Side-chain changes in a minibinder against ribosomal protein eL31

The target is large ribosomal subunit protein eL31 from the TACK group: MSAERVEAFRFRIGRLVRAKYPHKKRAARTVKLIREFVKRRIKLPEDAEIVVHPTLNEFIWSRGAKNPPRTVDVVVKVFKRKEKVRVDEREEEVERLRAVIYLAE

The starting binder is: SPDDEDWYRDLFGDFTVEGLEAFRRVVERRRQEILDQIANGEGDRDDLEDDAAWLQRLLNKFPYFRQLVERALRERAAQQ

In silico complex, binder last:
């Protein structure tokens, strides 16, 4: 499956995360906020699947929950996926977007 | 680092050469937009200069990305 769209972003998120969240939640909130920022920046529909690639997650957690990176550089690949949904007693195929967020290093 | 290649294979392994070139143009366009913002006095200049520098470093890696894409294409062709 080839990517429909590819984008690169730099997120300066450390100040926001440290201002708003308790120490023990900072890495987890960083991951969540990056998903939300990507969704807004590339204007994904509400039903799009947004996946954080393991390398990005490991980077964000690499110094523990309390000290995530302050700046995160990513590449986002967007794919069209065909998904089966149940309509009554039958399965139907619909297209849904899937975005995978990679660490850009 | 020896782990960098596996990392970039995940990222670019499904690209065509044309797809990689299209991505390169997206990055160049974004960098130019940032340079225009700096010229117009918009936003935080230090942040924008850092962003433009980062995008230039990414652009500098595109010959390496192309080698990875071309190798992946050759490997797929050889398996058929």
């Amino acid at each position: 499956m080839s990517a429909e769209r590819v984008e690169a972003f730099r997120f300066r998120i450390g100040r926001l995360v440290r201002a708003k969240y308790p120490h023990k939640k900072r890495a987890a909130r960083t991951v969540k906020l990056i998903r939300e920022f990507v969704k807004r920046r590339i204007k994904l529909p509400e039903d799009a699947e947004i996946v954080v690639h393991p390398t990005l997650n490991e980077f964000i957690w690499s110094r523990g929950a309390k000290n995530p990176p302050r700046t995160v550089d990513v590449v986002v690949k967007v794919f069209k996926r065909k998904e089966k949904v149940r309509v009554d007693e039958r399965e139907e195929e619909v297209e849904r977007l899937r975005a995978v967020i990679y660490l850009a290093e | 680092s020896p782990d960098d290649e596996d990392w970039y294979r995940d990222l670019f392994g499904d690209f065509t050469v044309e797809g990689l070139e299209a991505f390169r143009r997206v990055v160049e366009r974004r960098r130019q937009e940032i340079l225009d913002q700096i010229a117009n006095g918009e936003g935080d200049r230090d942040d924008l200069e850092d962003d433009a520098a980062w995008l230039q470093r990414l652009l500098n890696k595109f010959p390496y990305f192309r080698q990875l894409v071309e190798r992946a294409l050759r490997e797929r062709a050889a398996q058929q």

All structures and binding outcomes here come from computation, and none is measured.

Does D3L+D4L leave binding intact? Yes, and it is predicted to improve it. In the binder's first helix, D4 sits near the like charge of target E105, whereas L4 just grazes that residue, and binder K61 gains a salt bridge to it. Position 3 has no steady contact before or after. Relief of repulsion is a plausible cause, though neither change is tested alone. This variant becomes the current lead, and both changes carry forward.

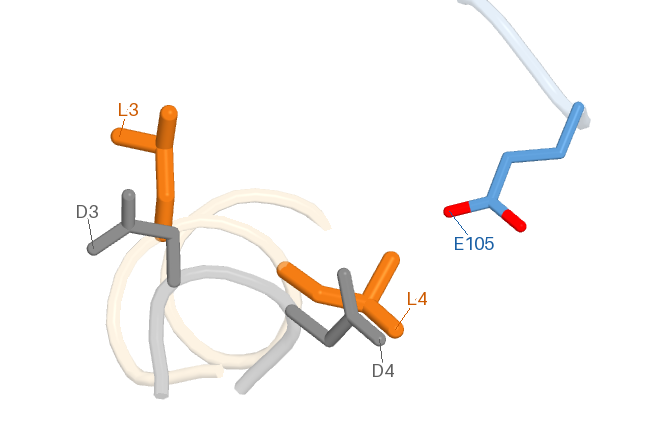
D3L+D4L near target E105, with old side chains gray, new ones orange and target residues blue. These views use one predicted model apiece and draw its polar contacts as dashes; the text goes by what most predictions agree on, which may be fewer bonds.

Judge the D50E variant: does binding drop? No, predicted binding holds steady. In the binder's third helix, a backbone hydrogen bond from D50 to target R10 gives way to a salt bridge from E50 to target R12. Binder Y8 gains a hydrogen bond to the backbone of target A104, while binder K61 loses its salt bridge. The trades may cancel out, and D50 stays.

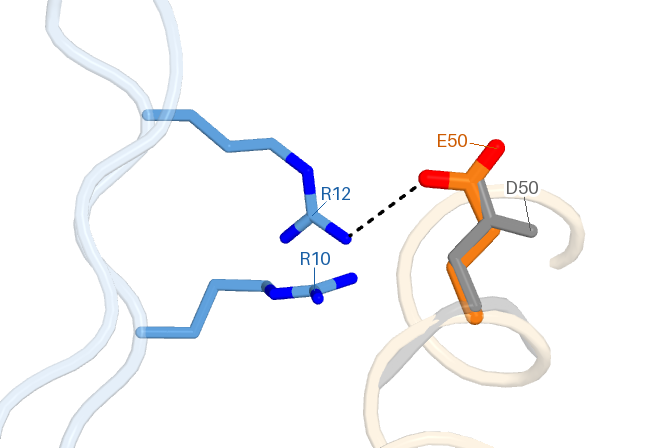
D50E beside target R10 and R12.

Is D6Q bad news for binding? No, the prediction is neutral. Neither side chain at this first-helix position makes steady contact with the target, which probably explains why removing the charge matters so little. The change is not kept.

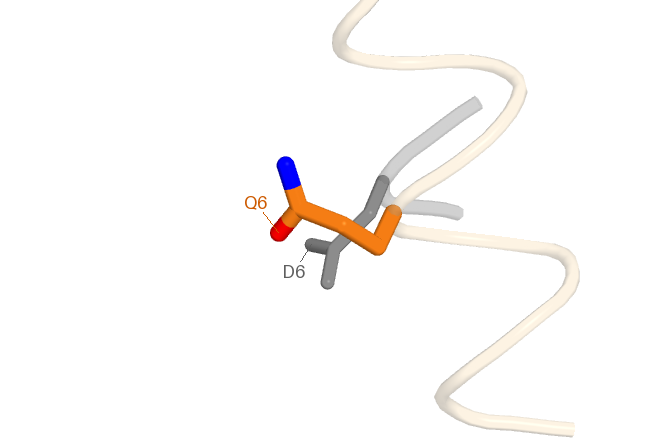
D6Q, with no target residue close enough to draw.

Should we expect W54D to boost binding? No, expect a steep decline. W54, in the binder's third helix, lies against target strand residues A8, F9, R10 and D73 and hydrogen-bonds to D73. The variant cannot be placed reliably on the target. Aspartate likely gives up the broad ring's packing while bringing a negative charge toward target D73.

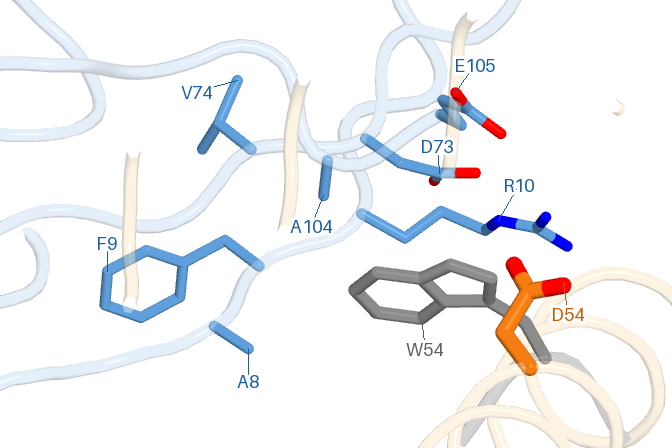
W54D laid onto the current lead's pose, near target A8, F9, R10 and D73.

True or false: compared with the current lead, L11I+D14L changes binding very little. False; predicted binding deteriorates sharply, with no dependable bound arrangement. L11 in the first helix nestles against target V75, K77 and Y102, its backbone hydrogen-bonding to K77, and D14 in the following loop forms a salt bridge with the same lysine. Isoleucine branches closer to the backbone and may fit poorly, while leucine cannot pair with a charge. Either change could be responsible.

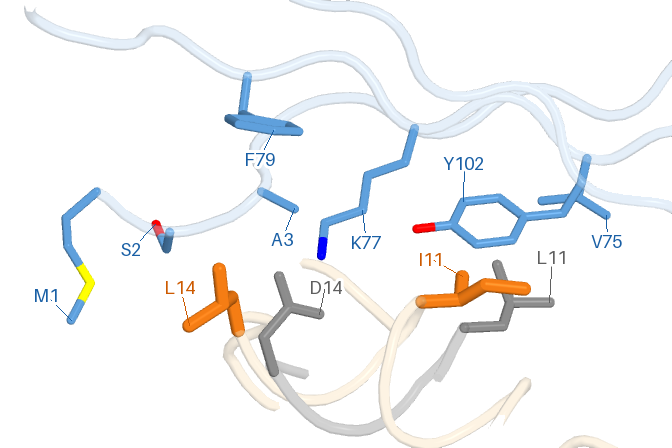
L11I+D14L among target V75, K77, F79 and Y102.

If we swap in W54H, does the binder hold on any differently? Yes, its modelled hold is far weaker, and its position becomes uncertain. Histidine is aromatic and can form hydrogen bonds, but its smaller ring probably cannot both cover target A8, F9 and R10 and reach D73 as tryptophan does.

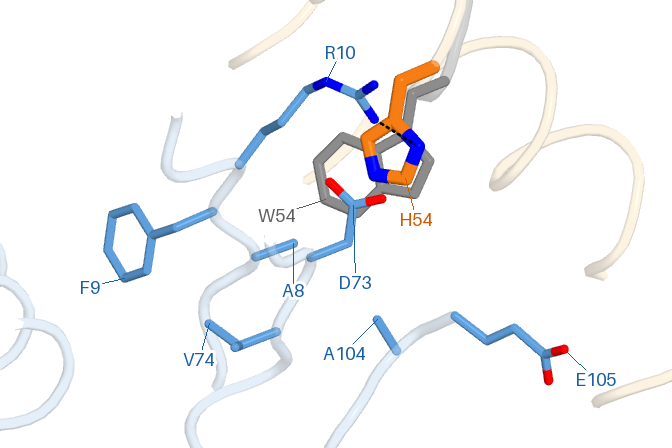
W54H beside target A8, F9, R10 and D73.

Does D51Q+W54K leave binding intact? No, it is predicted to impair it severely, and no trustworthy complex emerges. In the third helix, glutamine removes the charge that D51 pairs with target R12, and lysine replaces the flat W54 ring with a flexible chain. Lysine might in principle pair with target D73, but the earlier variants suggest that losing tryptophan could be damaging enough by itself.

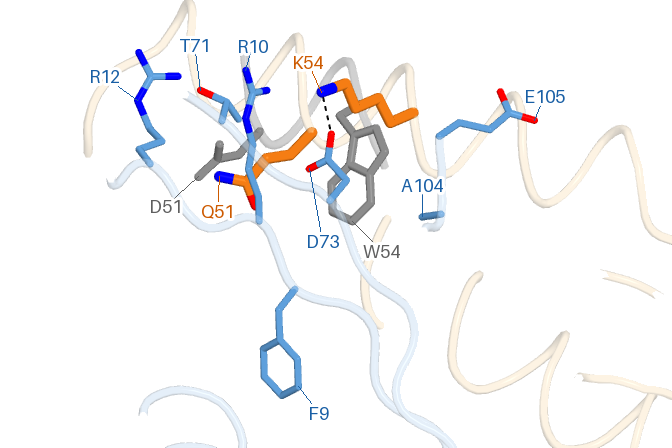
D51Q+W54K near target F9, R10, R12 and D73.

Judge D14E+F23L: does binding drop? Yes, predicted binding drops a long way, leaving the new contacts unknown. In the current lead, loop residue D14 pairs with target K77, and F23 in the second helix covers target V6, E7, A8 and V75. Glutamate keeps the charge but extends its reach, and leucine stays hydrophobic but lacks the ring. Shape may matter at either site, and this variant cannot separate them.

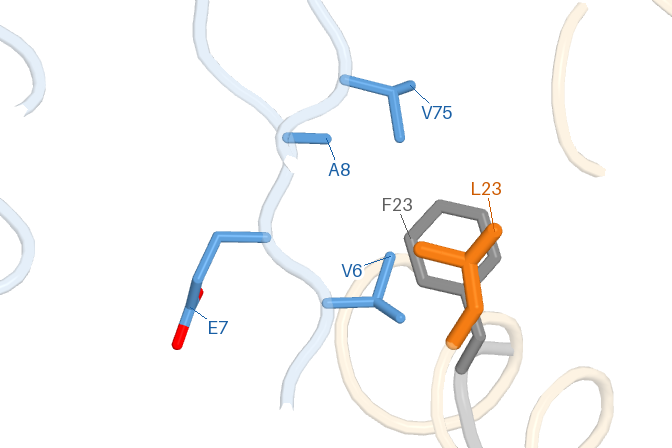
The F23L change beside target V6, E7, A8 and V75.

Is D14K bad news for binding? Yes, computed binding suffers badly, and the binder finds no convincing placement. The change puts a positive charge at the loop position that forms a salt bridge with target K77, so attraction probably turns into repulsion.

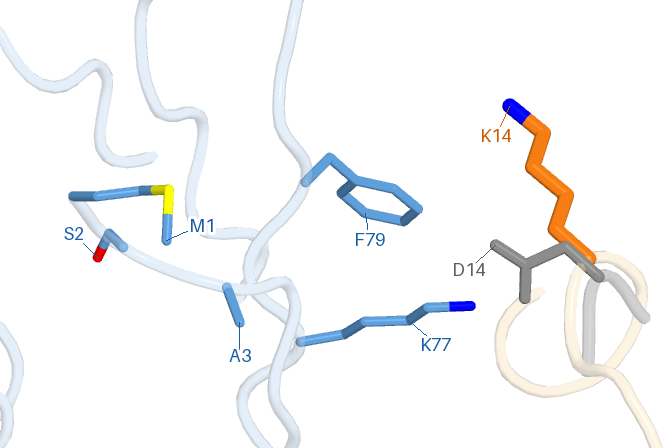
D14K near target M1, S2, K77 and F79.

Should we expect a boost from Y8N+D51Y? No, expect a large decline, with no reliable picture of the complex. Y8 in the first helix only brushes target A104 and E105, whereas D51 makes a salt bridge with target R12. Trading that acid for a bulky neutral ring is a likely cost, although shrinking Y8 could also hurt.

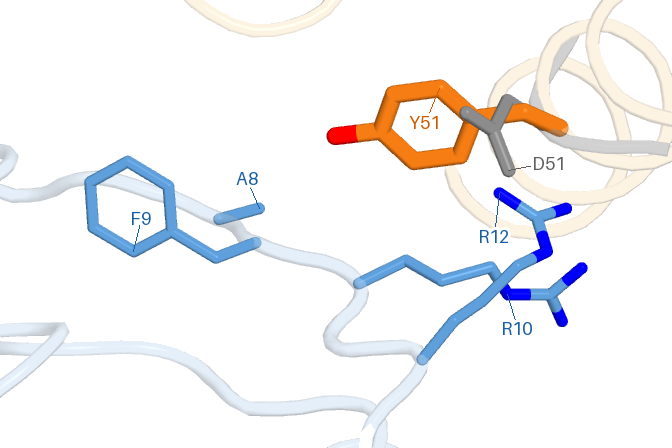
The D51Y change laid onto the current lead's pose, near target A8, F9, R10 and R12.

True or false: F15T makes very little difference to binding. False; binding deteriorates in the prediction. The binder's loop residue F15 rests against target V6 and K77, while the smaller threonine only skims K77. Binder K61 also loses its salt bridge. In return, binder L4 settles against target E105, binder D10 hydrogen-bonds to target Y102, and binder R30 no longer sits near the like charge of target R41. These gains apparently fall short of replacing the ring.

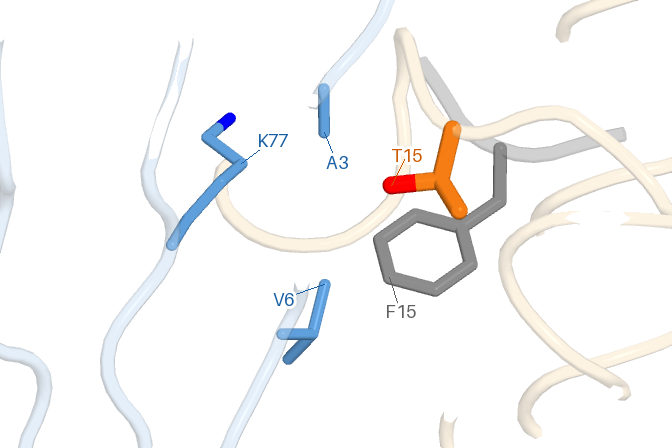
F15T beside target A3, V6 and K77.

If we swap in F15R, does the binder's grip change? Yes, it is predicted to lose much of its grip, with no clear bound position. Arginine would put a positive charge beside target K77 and a polar group against target V6. Together with the threonine result, this suggests that the site favors a large nonpolar side chain.

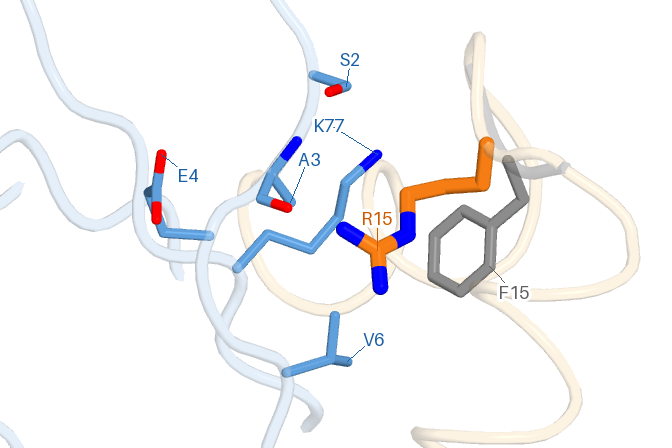
F15R laid onto the current lead's pose, near target E4, V6 and K77.

Does D10V+D47E preserve binding? No, it greatly impairs predicted binding, and the variant's contacts cannot be assigned. D10 in the first helix lightly touches target H53, K77 and Y102. D47 in the third helix engages target R12 through packing, a salt bridge and a hydrogen bond from its own backbone. Valine is a poor helix former and glutamate may overreach, but the old contacts do not settle why the loss is so large.

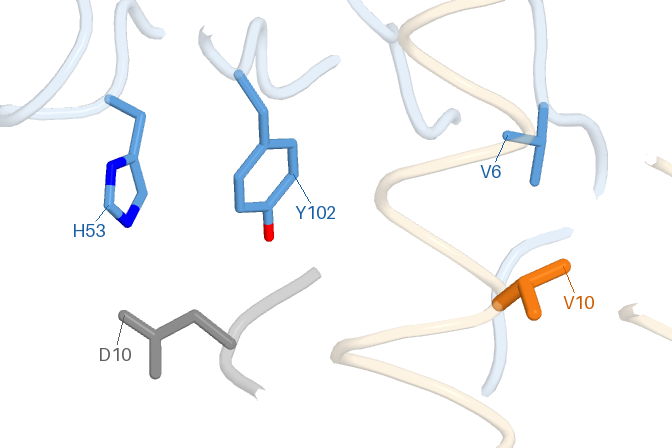
The D10V change laid onto the current lead's pose, near target V6, H53 and Y102.

Judge F23N+D50Y: does binding fall? Yes, modelled binding falls steeply, and no credible complex is found. Asparagine offers a small polar group where F23 covers the largely nonpolar patch around target V6, A8 and V75. Tyrosine replaces an acid near target R10 and R12. Both changes are plausible liabilities, and their shares are unknown.

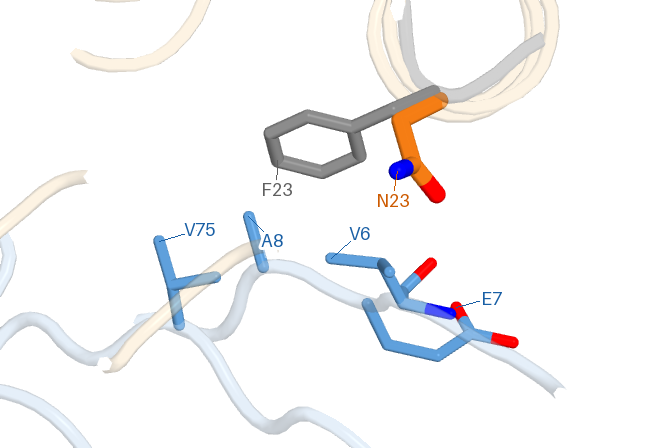
The F23N change laid onto the current lead's pose, near target V6, E7, A8 and V75.

Is F23W+D47W bad news? Yes, predicted binding suffers. Binder W23 still meets target V6 and V75 but loses E7 and A8, so the bigger ring seems to fit less well. Binder W47 keeps the packing and backbone hydrogen bond with target R12 but cannot form the salt bridge. Binder D50 exchanges its backbone hydrogen bond for salt bridges to target R10 and R12, apparently without making up the difference.

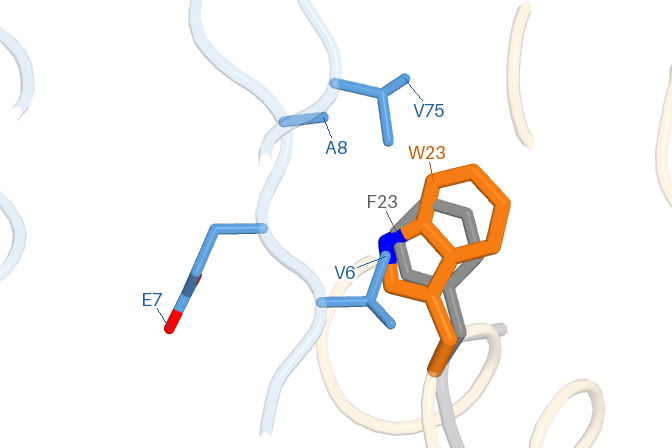
The F23W change beside target V6, E7, A8 and V75.

Should we expect W7S to improve on the current lead, which is still D3L+D4L? Yes, a large boost is predicted. W7 in the first helix lies against target T55, L103 and E105. Serine keeps contact with T55 and L103 and hydrogen-bonds to T55 and the L103 backbone. Binder L3 now presses against target helix residues T55, E58 and F59, suggesting that the smaller side chain lets this end of the binder seat more closely. The gain comes despite the loss of binder D50's backbone hydrogen bond and K61's salt bridge. W7S joins the current lead.

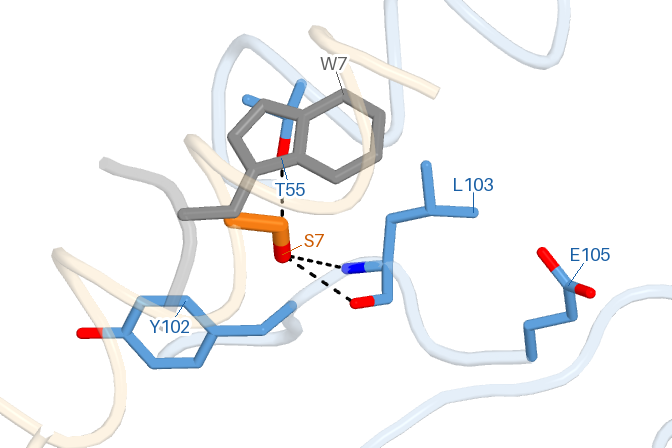
W7S among target T55, Y102, L103 and E105.

True or false: against this new lead, F23L changes binding very little. False; computed binding deteriorates. Phenylalanine spans target V6, E7, A8 and V75, while leucine reaches only V6. The lost packing probably outweighs binder D50's regained backbone hydrogen bond to target R10. The decline is milder than with D14E+F23L, which may implicate D14E, though the two variants come from different leads. F23 stays.

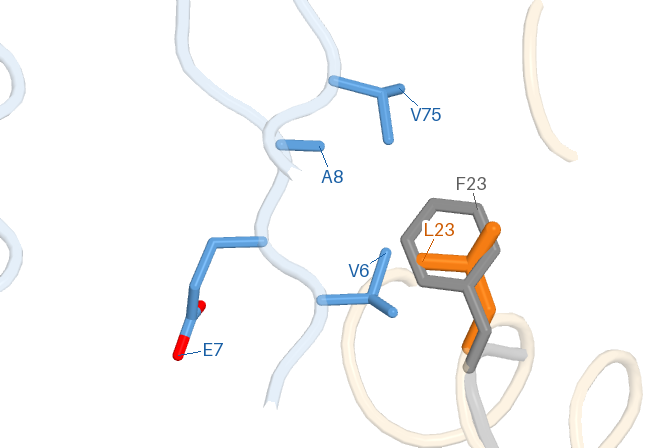
F23L beside target V6, E7, A8 and V75.

The best design overall is D3L+D4L+W7S, confidently modelled and predicted to bind far better than the start: SPLLEDSYRDLFGDFTVEGLEAFRRVVERRRQEILDQIANGEGDRDDLEDDAAWLQRLLNKFPYFRQLVERALRERAAQQ

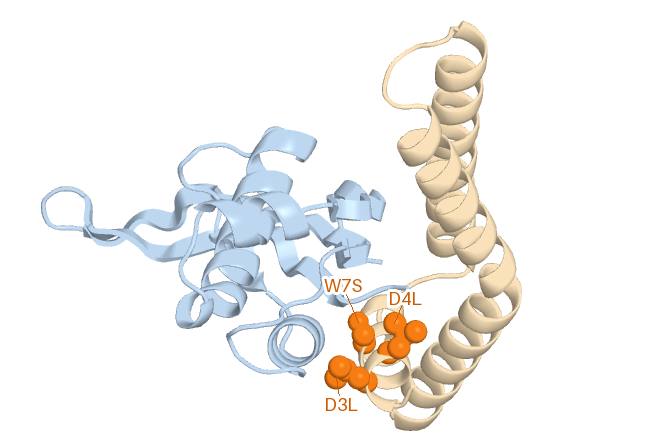
The final complex, with the target pale blue, the binder pale orange and the side chains changed by D3L+D4L+W7S as orange spheres.

The predictions favor a binder that covers the target's strands with well-fitted, large side chains. Binder W54 lies over target A8, F9, R10 and D73, binder F23 over target V6, E7, A8 and V75, and binder F15 against target M1, V6 and K77. Every variant replacing one of these rings fares worse. Binder L11 adds packing at target V75, K77 and Y102, though its role is not isolated.

Along the first helix, the predictions favor a small hydrogen-bonding serine at position 7, facing target T55 and L103. Leucines at positions 3 and 4 then meet the target's helical surface and its tail. Acids are favored opposite the target's basic residues, with binder D14 at target K77 and binder D47, D50 and D51 around target R12. Position 50 tolerates glutamate, and the evidence for D47 and D51 comes only from paired changes.

The predictions argue against shrinking or charging the aromatic anchors, placing a positive charge near target K77, keeping bulky tryptophan at binder position 7 and, less certainly, leaving an acid beside target E105.